The target was a stress responsive protein from Clostridia.

Target sequence: MIRHIVMWSFPEQAEGADKKANMSKIREALLALRPIIPEILEMEIGEDIGIGRDTWDMVLITCFADAQALNVYQNHPAHKAVSAFVAKVRQNRACVDFTIPPRLGPSIR

Starting nanobody, numbered sequentially along the chain: DVQLVESGGGLVQPGGSLRLSCAASESISSSWFLAWYRQGPGEQRELVAVILGKGIALYADSVKGRFTISRDNAKNMVYLLMSNLRPEDTAVYYCNRDDDSPWGQGTQVTVSS

Co-folded model of the target and the binder:
């Protein structure tokens, strides 16, 4: 399985909206991808709690069966639309993709 | 399969406006992805506007705030309001929903002086 993690920082203003409004729009747009893109096995979206120093603003944590599933997600028209908006409003982006063991045992939940 | 029928295209001068309509054969109230695409002569079909989830509208850079996508769940309609039209907006416009819906015939938009 592949863990796909993306972090962003945002300026106080972009695309005619403040940081909070842009982050809310991104959160809602990302969550809307779950029912559209079945390759997304897990999706978690976090916002920085404002306590640490040198922290960024937002994290996306996802999981895919393999590299092919990740590629299908990244090239999906809905994801491209969301990614294009994020690119207009973000300051910085960092991404890590790494392998994790398959979840073949009992559910953690 | 949901059938989607596009209408409202036509010939318009540069700077003009059109509203495209898309009629769905089934309820769209549960649709998470409703979109307009266009295909110009010799080009691949491209996404121009999408409504995701509860009403998040996103647009291709090429339409730079000139287009507005909307939905009317009560009428099973999706709209594309196009303003300040340019010759490069000339294309056949298609609506679609998530995944495997068949493409309709589209509606031709021609922007010419």
């Amino acid at each position: 399985m592949i863990r796909h993690i993306v972090m962003w920082s945002f300026p106080e203003q972009a695309e005619g909206a403040d940081k909070k409004a842009n982050m809310s729009k991104i959160r809602e747009a990302l969550l809307a991808l779950r029912p559209i893109i079945p390759e997304i096995l897990e999706m978690e979206i976090g916002e920085d709690i404002g306590i640490g120093r040198d922290t960024w603003d937002m994290v996306l944590i996802t999981c895919f069966a393999d590299a092919q599933a990740l590629n299908v997600y990244q090239n999906h028209p809905a994801h491209k639309a969301v990614s294009a908006f994020v690119a207009k409003v973000r300051q910085n982006r960092a991404c890590v993709d790494f392998t994790i063991p398959p979840r073949l045992g009992p559910s953690i939940r | 399969d949901v059938q989607l029928v596009e209408s409202g295209g036509g010939l318009v001068q540069p700077g003009g406006s059109l509203r495209l309509s898309c009629a769905a054969s089934e309820s769209i109230s549960s649709s998470w992805f409703l979109a307009w695409y266009r295909q110009g002569p010799g080009e691949q079909r491209e996404l121009v506007a999408v409504i995701l989830g509860k009403g998040i509208a996103l647009y291709a850079d090429s339409v730079k705030g000139r287009f507005t996508i909307s939905r009317d769940n009560a009428k099973n309609m999706v709209y594309l309001l196009m303003s300040n039209l340019r010759p490069e907006d000339t294309a056949v416009y298609y609506c679609n929903r998530d995944d495997d819906s068949p493409w309709g015939q589209g509606t031709q938009v021609t922007v010419s002086s």

Every structure and outcome here is a computed prediction, and no affinity was measured.

The first variant, F33M/I56V, was predicted to weaken binding, so the starting design remained the baseline. In that design, the binder's Phe33 in CDR1 lay against target Ile36 and Ala78, while its Ile56 in CDR2 rested on the target's helical residues Lys25, Glu28 and Ala29. With a flexible methionine and a shorter valine in their places, the complex could not be modelled reliably.

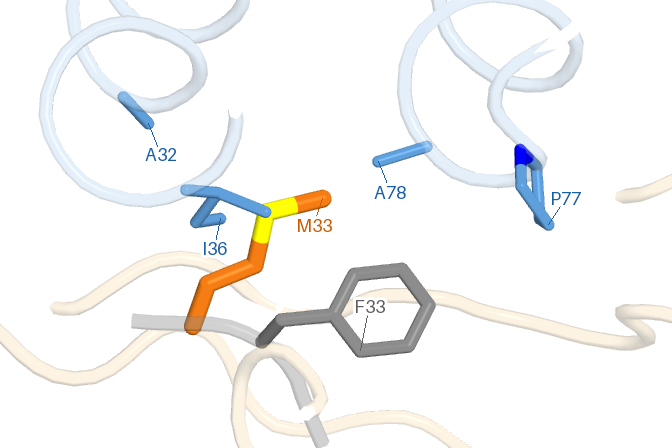
F33M is shown with the old side chain in gray, the new one in orange, and target Ala32, Ile36, Pro77 and Ala78 in blue. Dashes in these pictures mark polar contacts in a single prediction; the text follows the consensus of the predictions, so the two can differ.

With L52V/I56R/D98E, computed binding went down. The binder's Leu52 had grazed a nonpolar target patch that included Ala29, Ile36 and Val82, and its Asp98 in CDR3 had no steady partner. Arginine at 56 might in principle have paired with target Glu28, but there was no dependable pose to support that idea.

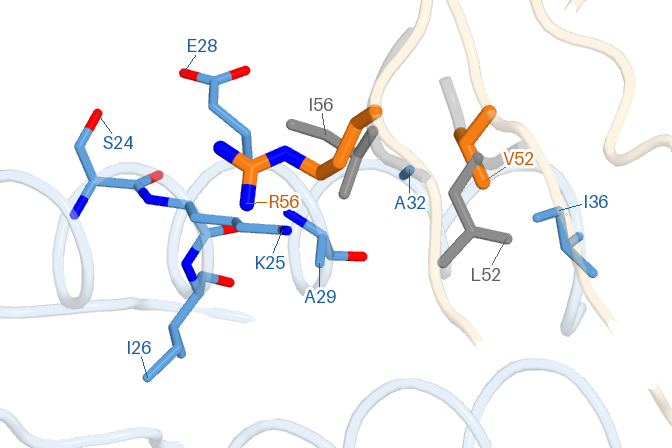
I56R and L52V are overlaid on the earlier pose, near target Lys25, Glu28, Ala29 and Ile36.

F33M/I56E gave a predicted loss, again with the binder's placement uncertain. Glutamate put a negative charge where the binder's isoleucine had touched target Glu28. Repulsion was therefore plausible, although its effect could not be separated from that of the methionine.

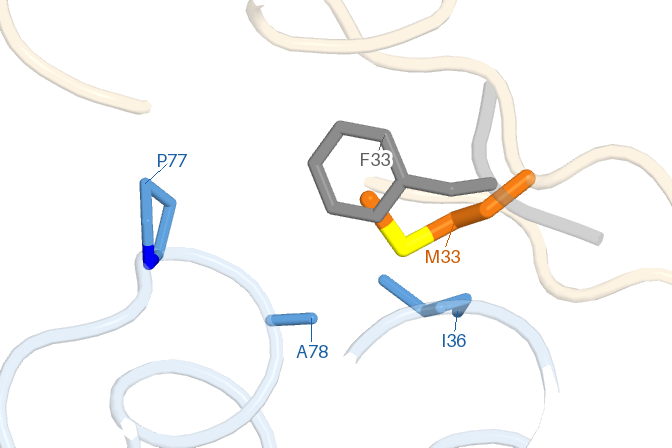
F33M is overlaid on the earlier pose, beside target Ile36, Pro77 and Ala78.

W32S/F33M was predicted to strengthen binding and became the baseline. The binder's Trp32 had covered target Ala32, Pro35 and Ile36, whereas serine only brushed Ile36. Its neighbour Met33 kept the contact with target Ala78 and exchanged Ile36 for Pro77. Elsewhere, binder Ser31, Val50 and Leu52 settled against target Pro35, Ala81 and Ala29, respectively, while binder Ile56 left target Lys25. Removing aromatic bulk may have let the surrounding surface fit more closely.

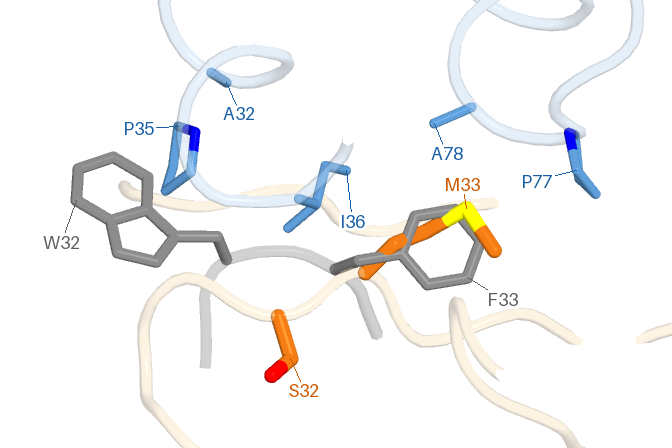
W32S and F33M appear with target Ala32, Pro35, Ile36, Pro77 and Ala78.

Predicted affinity decreased with I56V/A57I. The binder's Val56 still met target Glu28 and Ala29, and its Ile57 only skimmed target Lys25, as alanine had. The cost may have arisen nearby, where binder Val50 and Leu52 lost their packing against target Ala81 and Ala29.

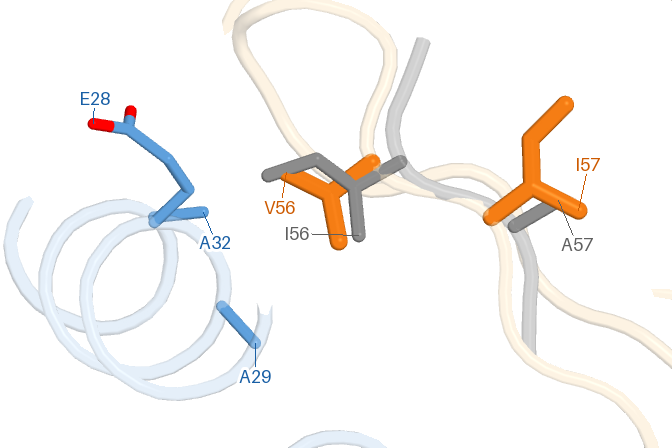
I56V and A57I appear with target Glu28, Ala29 and Ala32.

G55S/D98N brought a large predicted loss. In the baseline, binder Gly55 had no regular partner, while binder Asp98 had come to lie against target Ile36. The variant added a small hydroxyl side chain and removed a charge, but without a trustworthy pose the contacts could not explain the drop.

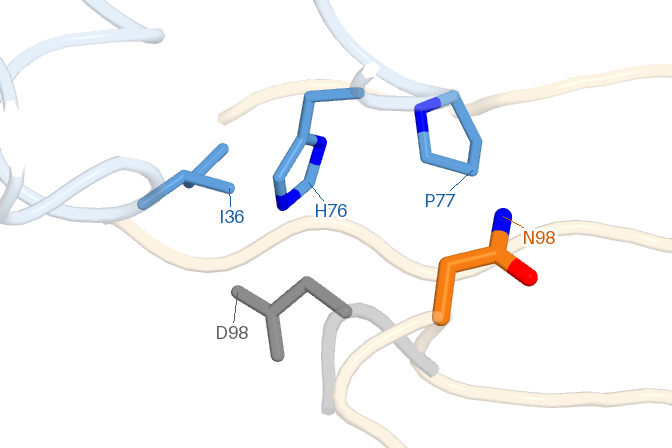
D98N is shown with target Ile36, His76 and Pro77.

With G55S/I56V, computed binding went up, and both edits were carried forward. Unlike glycine, the binder's Ser55 formed hydrogen bonds to target Glu28, including one through its backbone. A carboxylate is a good acceptor for both amide and hydroxyl donors. Binder Val56 kept target Glu28 and Ala29 and also reached Lys25. Meanwhile, binder Met33 shifted from target Pro77 to Ile36, and binder Ser31 and Val50 lost their packing. Each edit had already appeared in a losing variant, which suggested that their value depended on the residues around them.

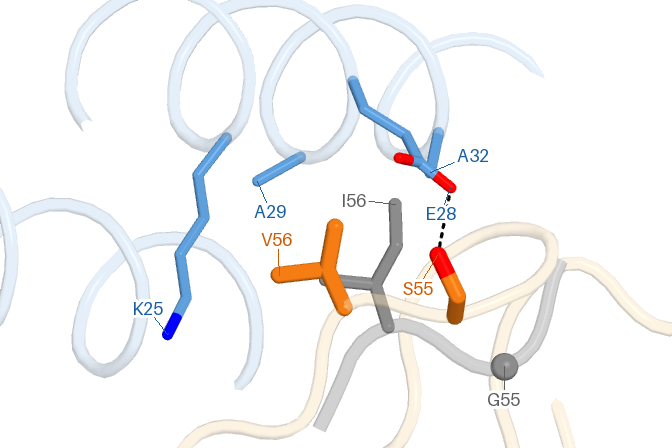
G55S and I56V appear with target Lys25, Glu28, Ala29 and Ala32.

S29A/S31V/D98N sharply reduced predicted binding. Binder positions 29 and 31 had no steady contact before or after. The binder's Asn98 stayed against target Ile36, gained a hydrogen bond to its backbone, and both touched and hydrogen-bonded to target His76. However, binder Ser55 lost its hydrogen bonds to target Glu28, so the new CDR3 contacts may have come at the expense of more valuable ones in CDR2.

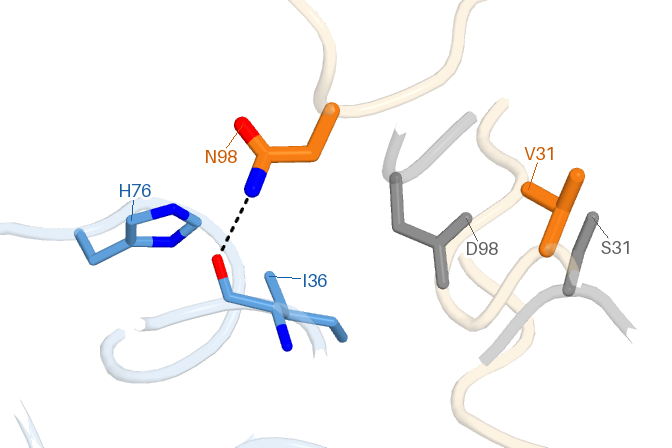
D98N and S31V are shown with target Ile36 and His76.

S29A/S101P produced a predicted gain and became the baseline. Neither binder position engaged the target consistently, with the old residues or the new, so contacts did not explain the result. Proline restricts the backbone and might have steadied CDR3, but it was never tested alone.

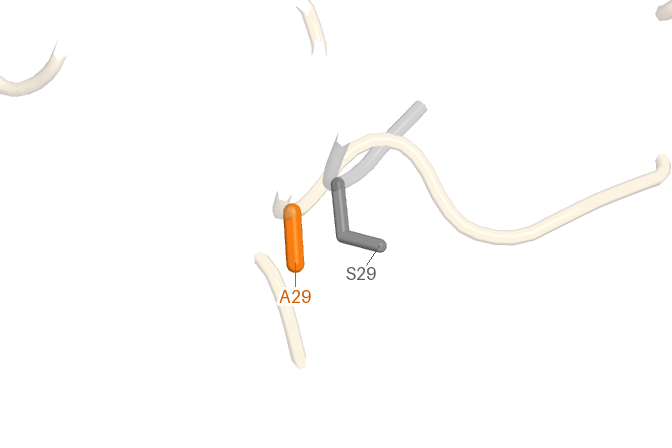
S29A is shown with no target residue close enough to be drawn.

A57I/D98N left predicted binding essentially unchanged and was not kept. Binder residue 57 still only grazed target Lys25, and binder Asn98 lay against target Ile36 as aspartate had. The charge at 98 thus seemed dispensable here, which cautioned against blaming the earlier losses on D98N alone.

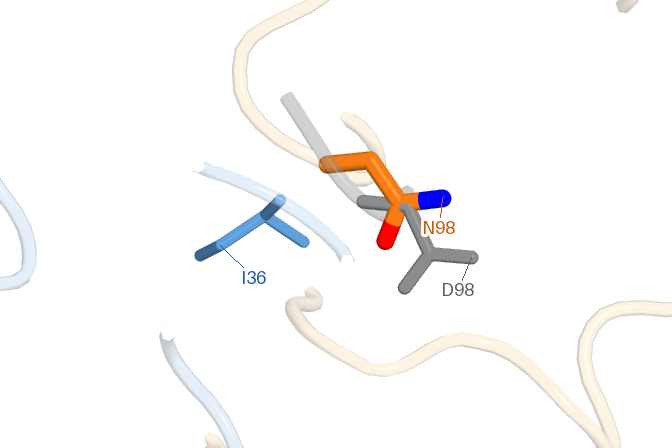
D98N appears beside target Ile36.

With S55G/D99G, predicted affinity decreased steeply. The binder's Ser55 had made a backbone hydrogen bond to target Glu28, and its Asp99 had leaned on and hydrogen-bonded to target His76. Neither glycine held a contact. Binder Lys54 also lost its backbone bond to target Glu28, and binder Asp98 left target Ile36, although binder Ser32 gained packing there. The glycines probably loosened both loops as well as removing polar groups.

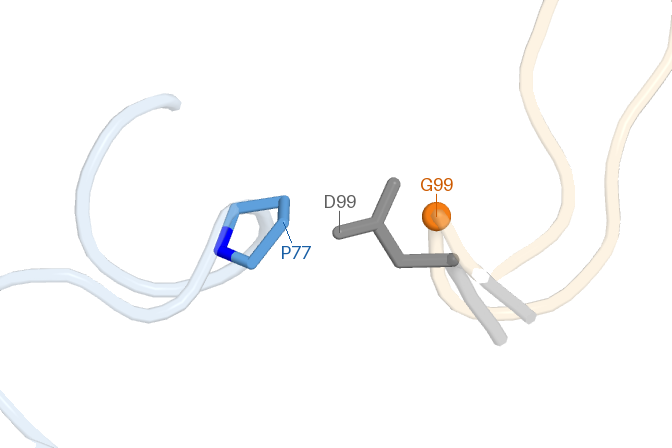
D99G is shown near target Pro77, with the old binder laid onto the new pose.

S30G/A57E/D100K improved predicted binding, and all three edits entered the baseline. Binder positions 30 and 100 remained without steady partners, and Glu57 only brushed target Lys25, with no salt bridge. Binder Asp99 gained packing against target Pro77 while giving up its hydrogen bond to His76. Loop shape or longer-range electrostatics may have contributed, but the contacts offered no clear reason.

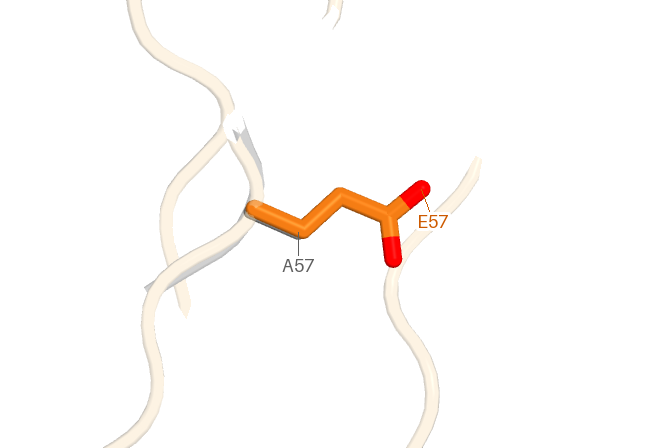
A57E is shown with no target residue near enough to be drawn.

L52P/S55Y was predicted to weaken binding greatly, and no reliable pose emerged. The binder's Leu52 had supplied nonpolar contact with target Ala29, next to where its Ser55 bonded to target Glu28. Proline could have distorted the loop, and tyrosine carries its hydroxyl much farther from the backbone than serine does.

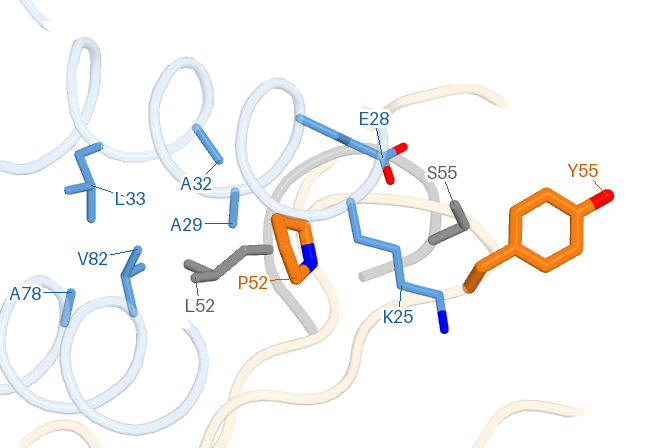
L52P and S55Y appear with target residues including Lys25, Glu28, Ala29 and Val82.

Computed binding went far down with V50G/G53Y/D98E. Binder Val50 had lightly touched target Ala81, binder Gly53 had skirted target Glu28 and Ala32, and binder Asp98 had rested on target Ile36. The new arrangement was uncertain, but a cavity at 50, crowding at 53 or the longer acid at 98 could each have hurt.

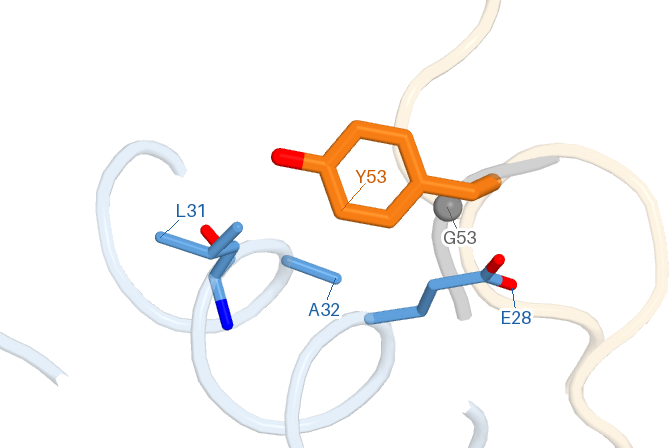
G53Y is shown with target Glu28, Leu31 and Ala32.

For K54R/E57L, predicted affinity stayed about level, and the baseline stood. The binder's Arg54 bonded to target Glu28 through its backbone just as lysine had, an interaction that need not depend on the side chain. Binder Leu57 remained at the fringe of target Lys25, like alanine, isoleucine and glutamate before it.

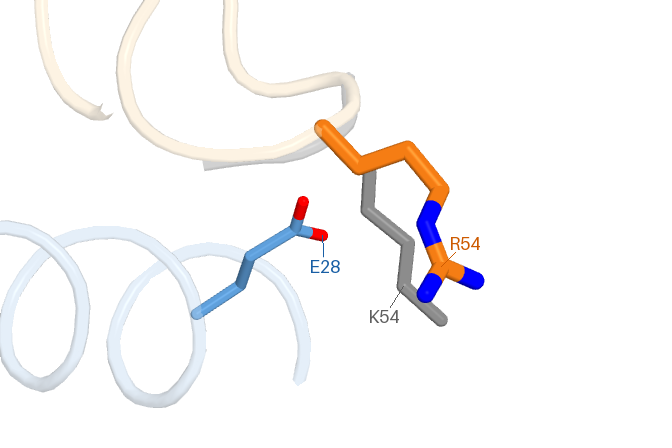
K54R appears beside target Glu28.

S32G/V56K/E57R led to a large predicted loss and could not be placed with confidence. Binder Ser32 and Glu57 had made only glancing contacts, but Val56 had fitted against target Lys25, Glu28 and Ala29. Two long, positive side chains near that lysine may have caused both repulsion and crowding.

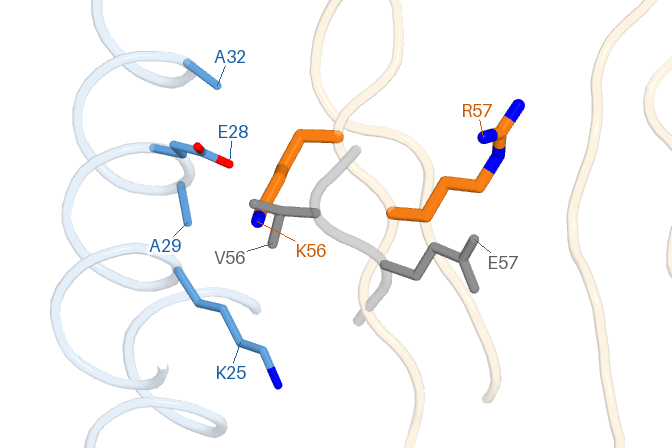
V56K and E57R are shown with target Lys25, Glu28, Ala29 and Ala32.

With L52R/G53P, predicted binding was greatly reduced, and the pose was unresolved. Arginine introduced a charge where binder Leu52 had met target Ala29. Proline replaced the flexible binder Gly53 near target Glu28 and Ala32. Either could have disrupted the CDR2 turn.

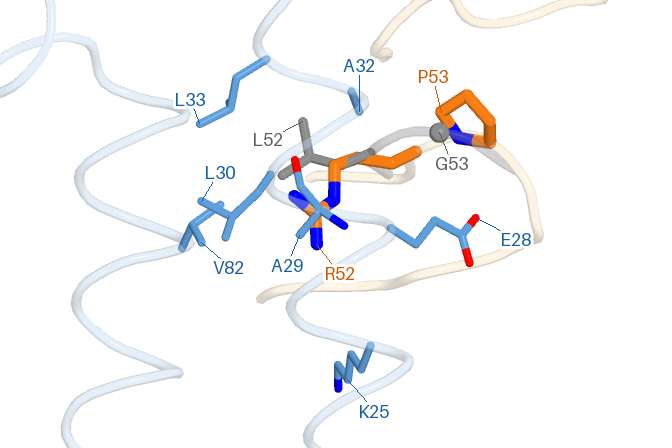
L52R and G53P are overlaid on the earlier pose, near target Glu28, Ala29, Ala32 and Val82.

The best design overall carried S29A/S30G/W32S/F33M/G55S/I56V/A57E/D100K/S101P. Its predicted binding was far better than that of the start, and its interface was modelled with confidence.

Final sequence: DVQLVESGGGLVQPGGSLRLSCAASESIAGSSMLAWYRQGPGEQRELVAVILGKSVELYADSVKGRFTISRDNAKNMVYLLMSNLRPEDTAVYYCNRDDKPPWGQGTQVTVSS

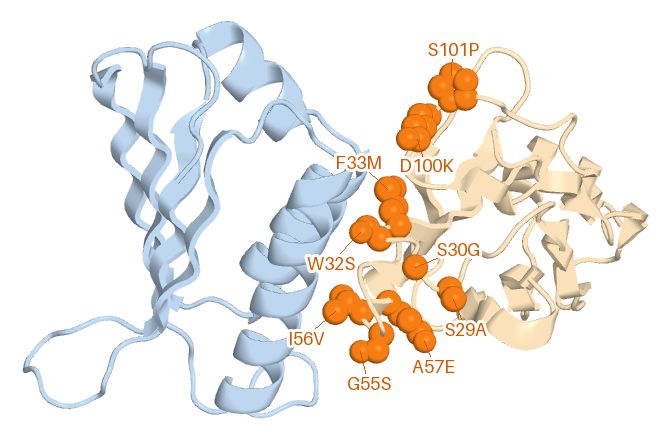
The final complex is shown with the target in pale blue, the binder in pale orange, and side chains that differ from the start as orange spheres.

The predictions favored a compact CDR2 against the target helix bearing Lys25, Glu28 and Ala29. On the binder, that meant aliphatic side chains at Leu52 and Val56, glycine at 53, and hydrogen bonds to target Glu28 from the backbone of residue 54 and from a small, polar Ser55.

They also favored nonpolar cover for the neighbouring surface. Binder Met33, next to a small Ser32, met target Ile36 and Ala78, binder Leu58 lay on target Ala81, Val82 and Phe85, and the binder's framework residues Tyr37 and Leu47 covered target Pro77. In CDR3, Asp98 met target Ile36, and Asp99 met target His76 and Pro77. Salt bridges joined binder Asp61 to target Lys88 and binder Lys64 to target Glu15, although Lys64 also sat near the like charge of Lys88. Leu58 and the framework residues were never edited, so their importance was inferred from contacts alone.

The predictions disfavored variants with a charge at binder position 56, proline or a large residue at 52 or 53, tyrosine at 55, or glycines at both 55 and 99. Because edits always came in groups, these were preferences for combinations, and extra contacts elsewhere did not make up for losing the hydrogen bonds to target Glu28.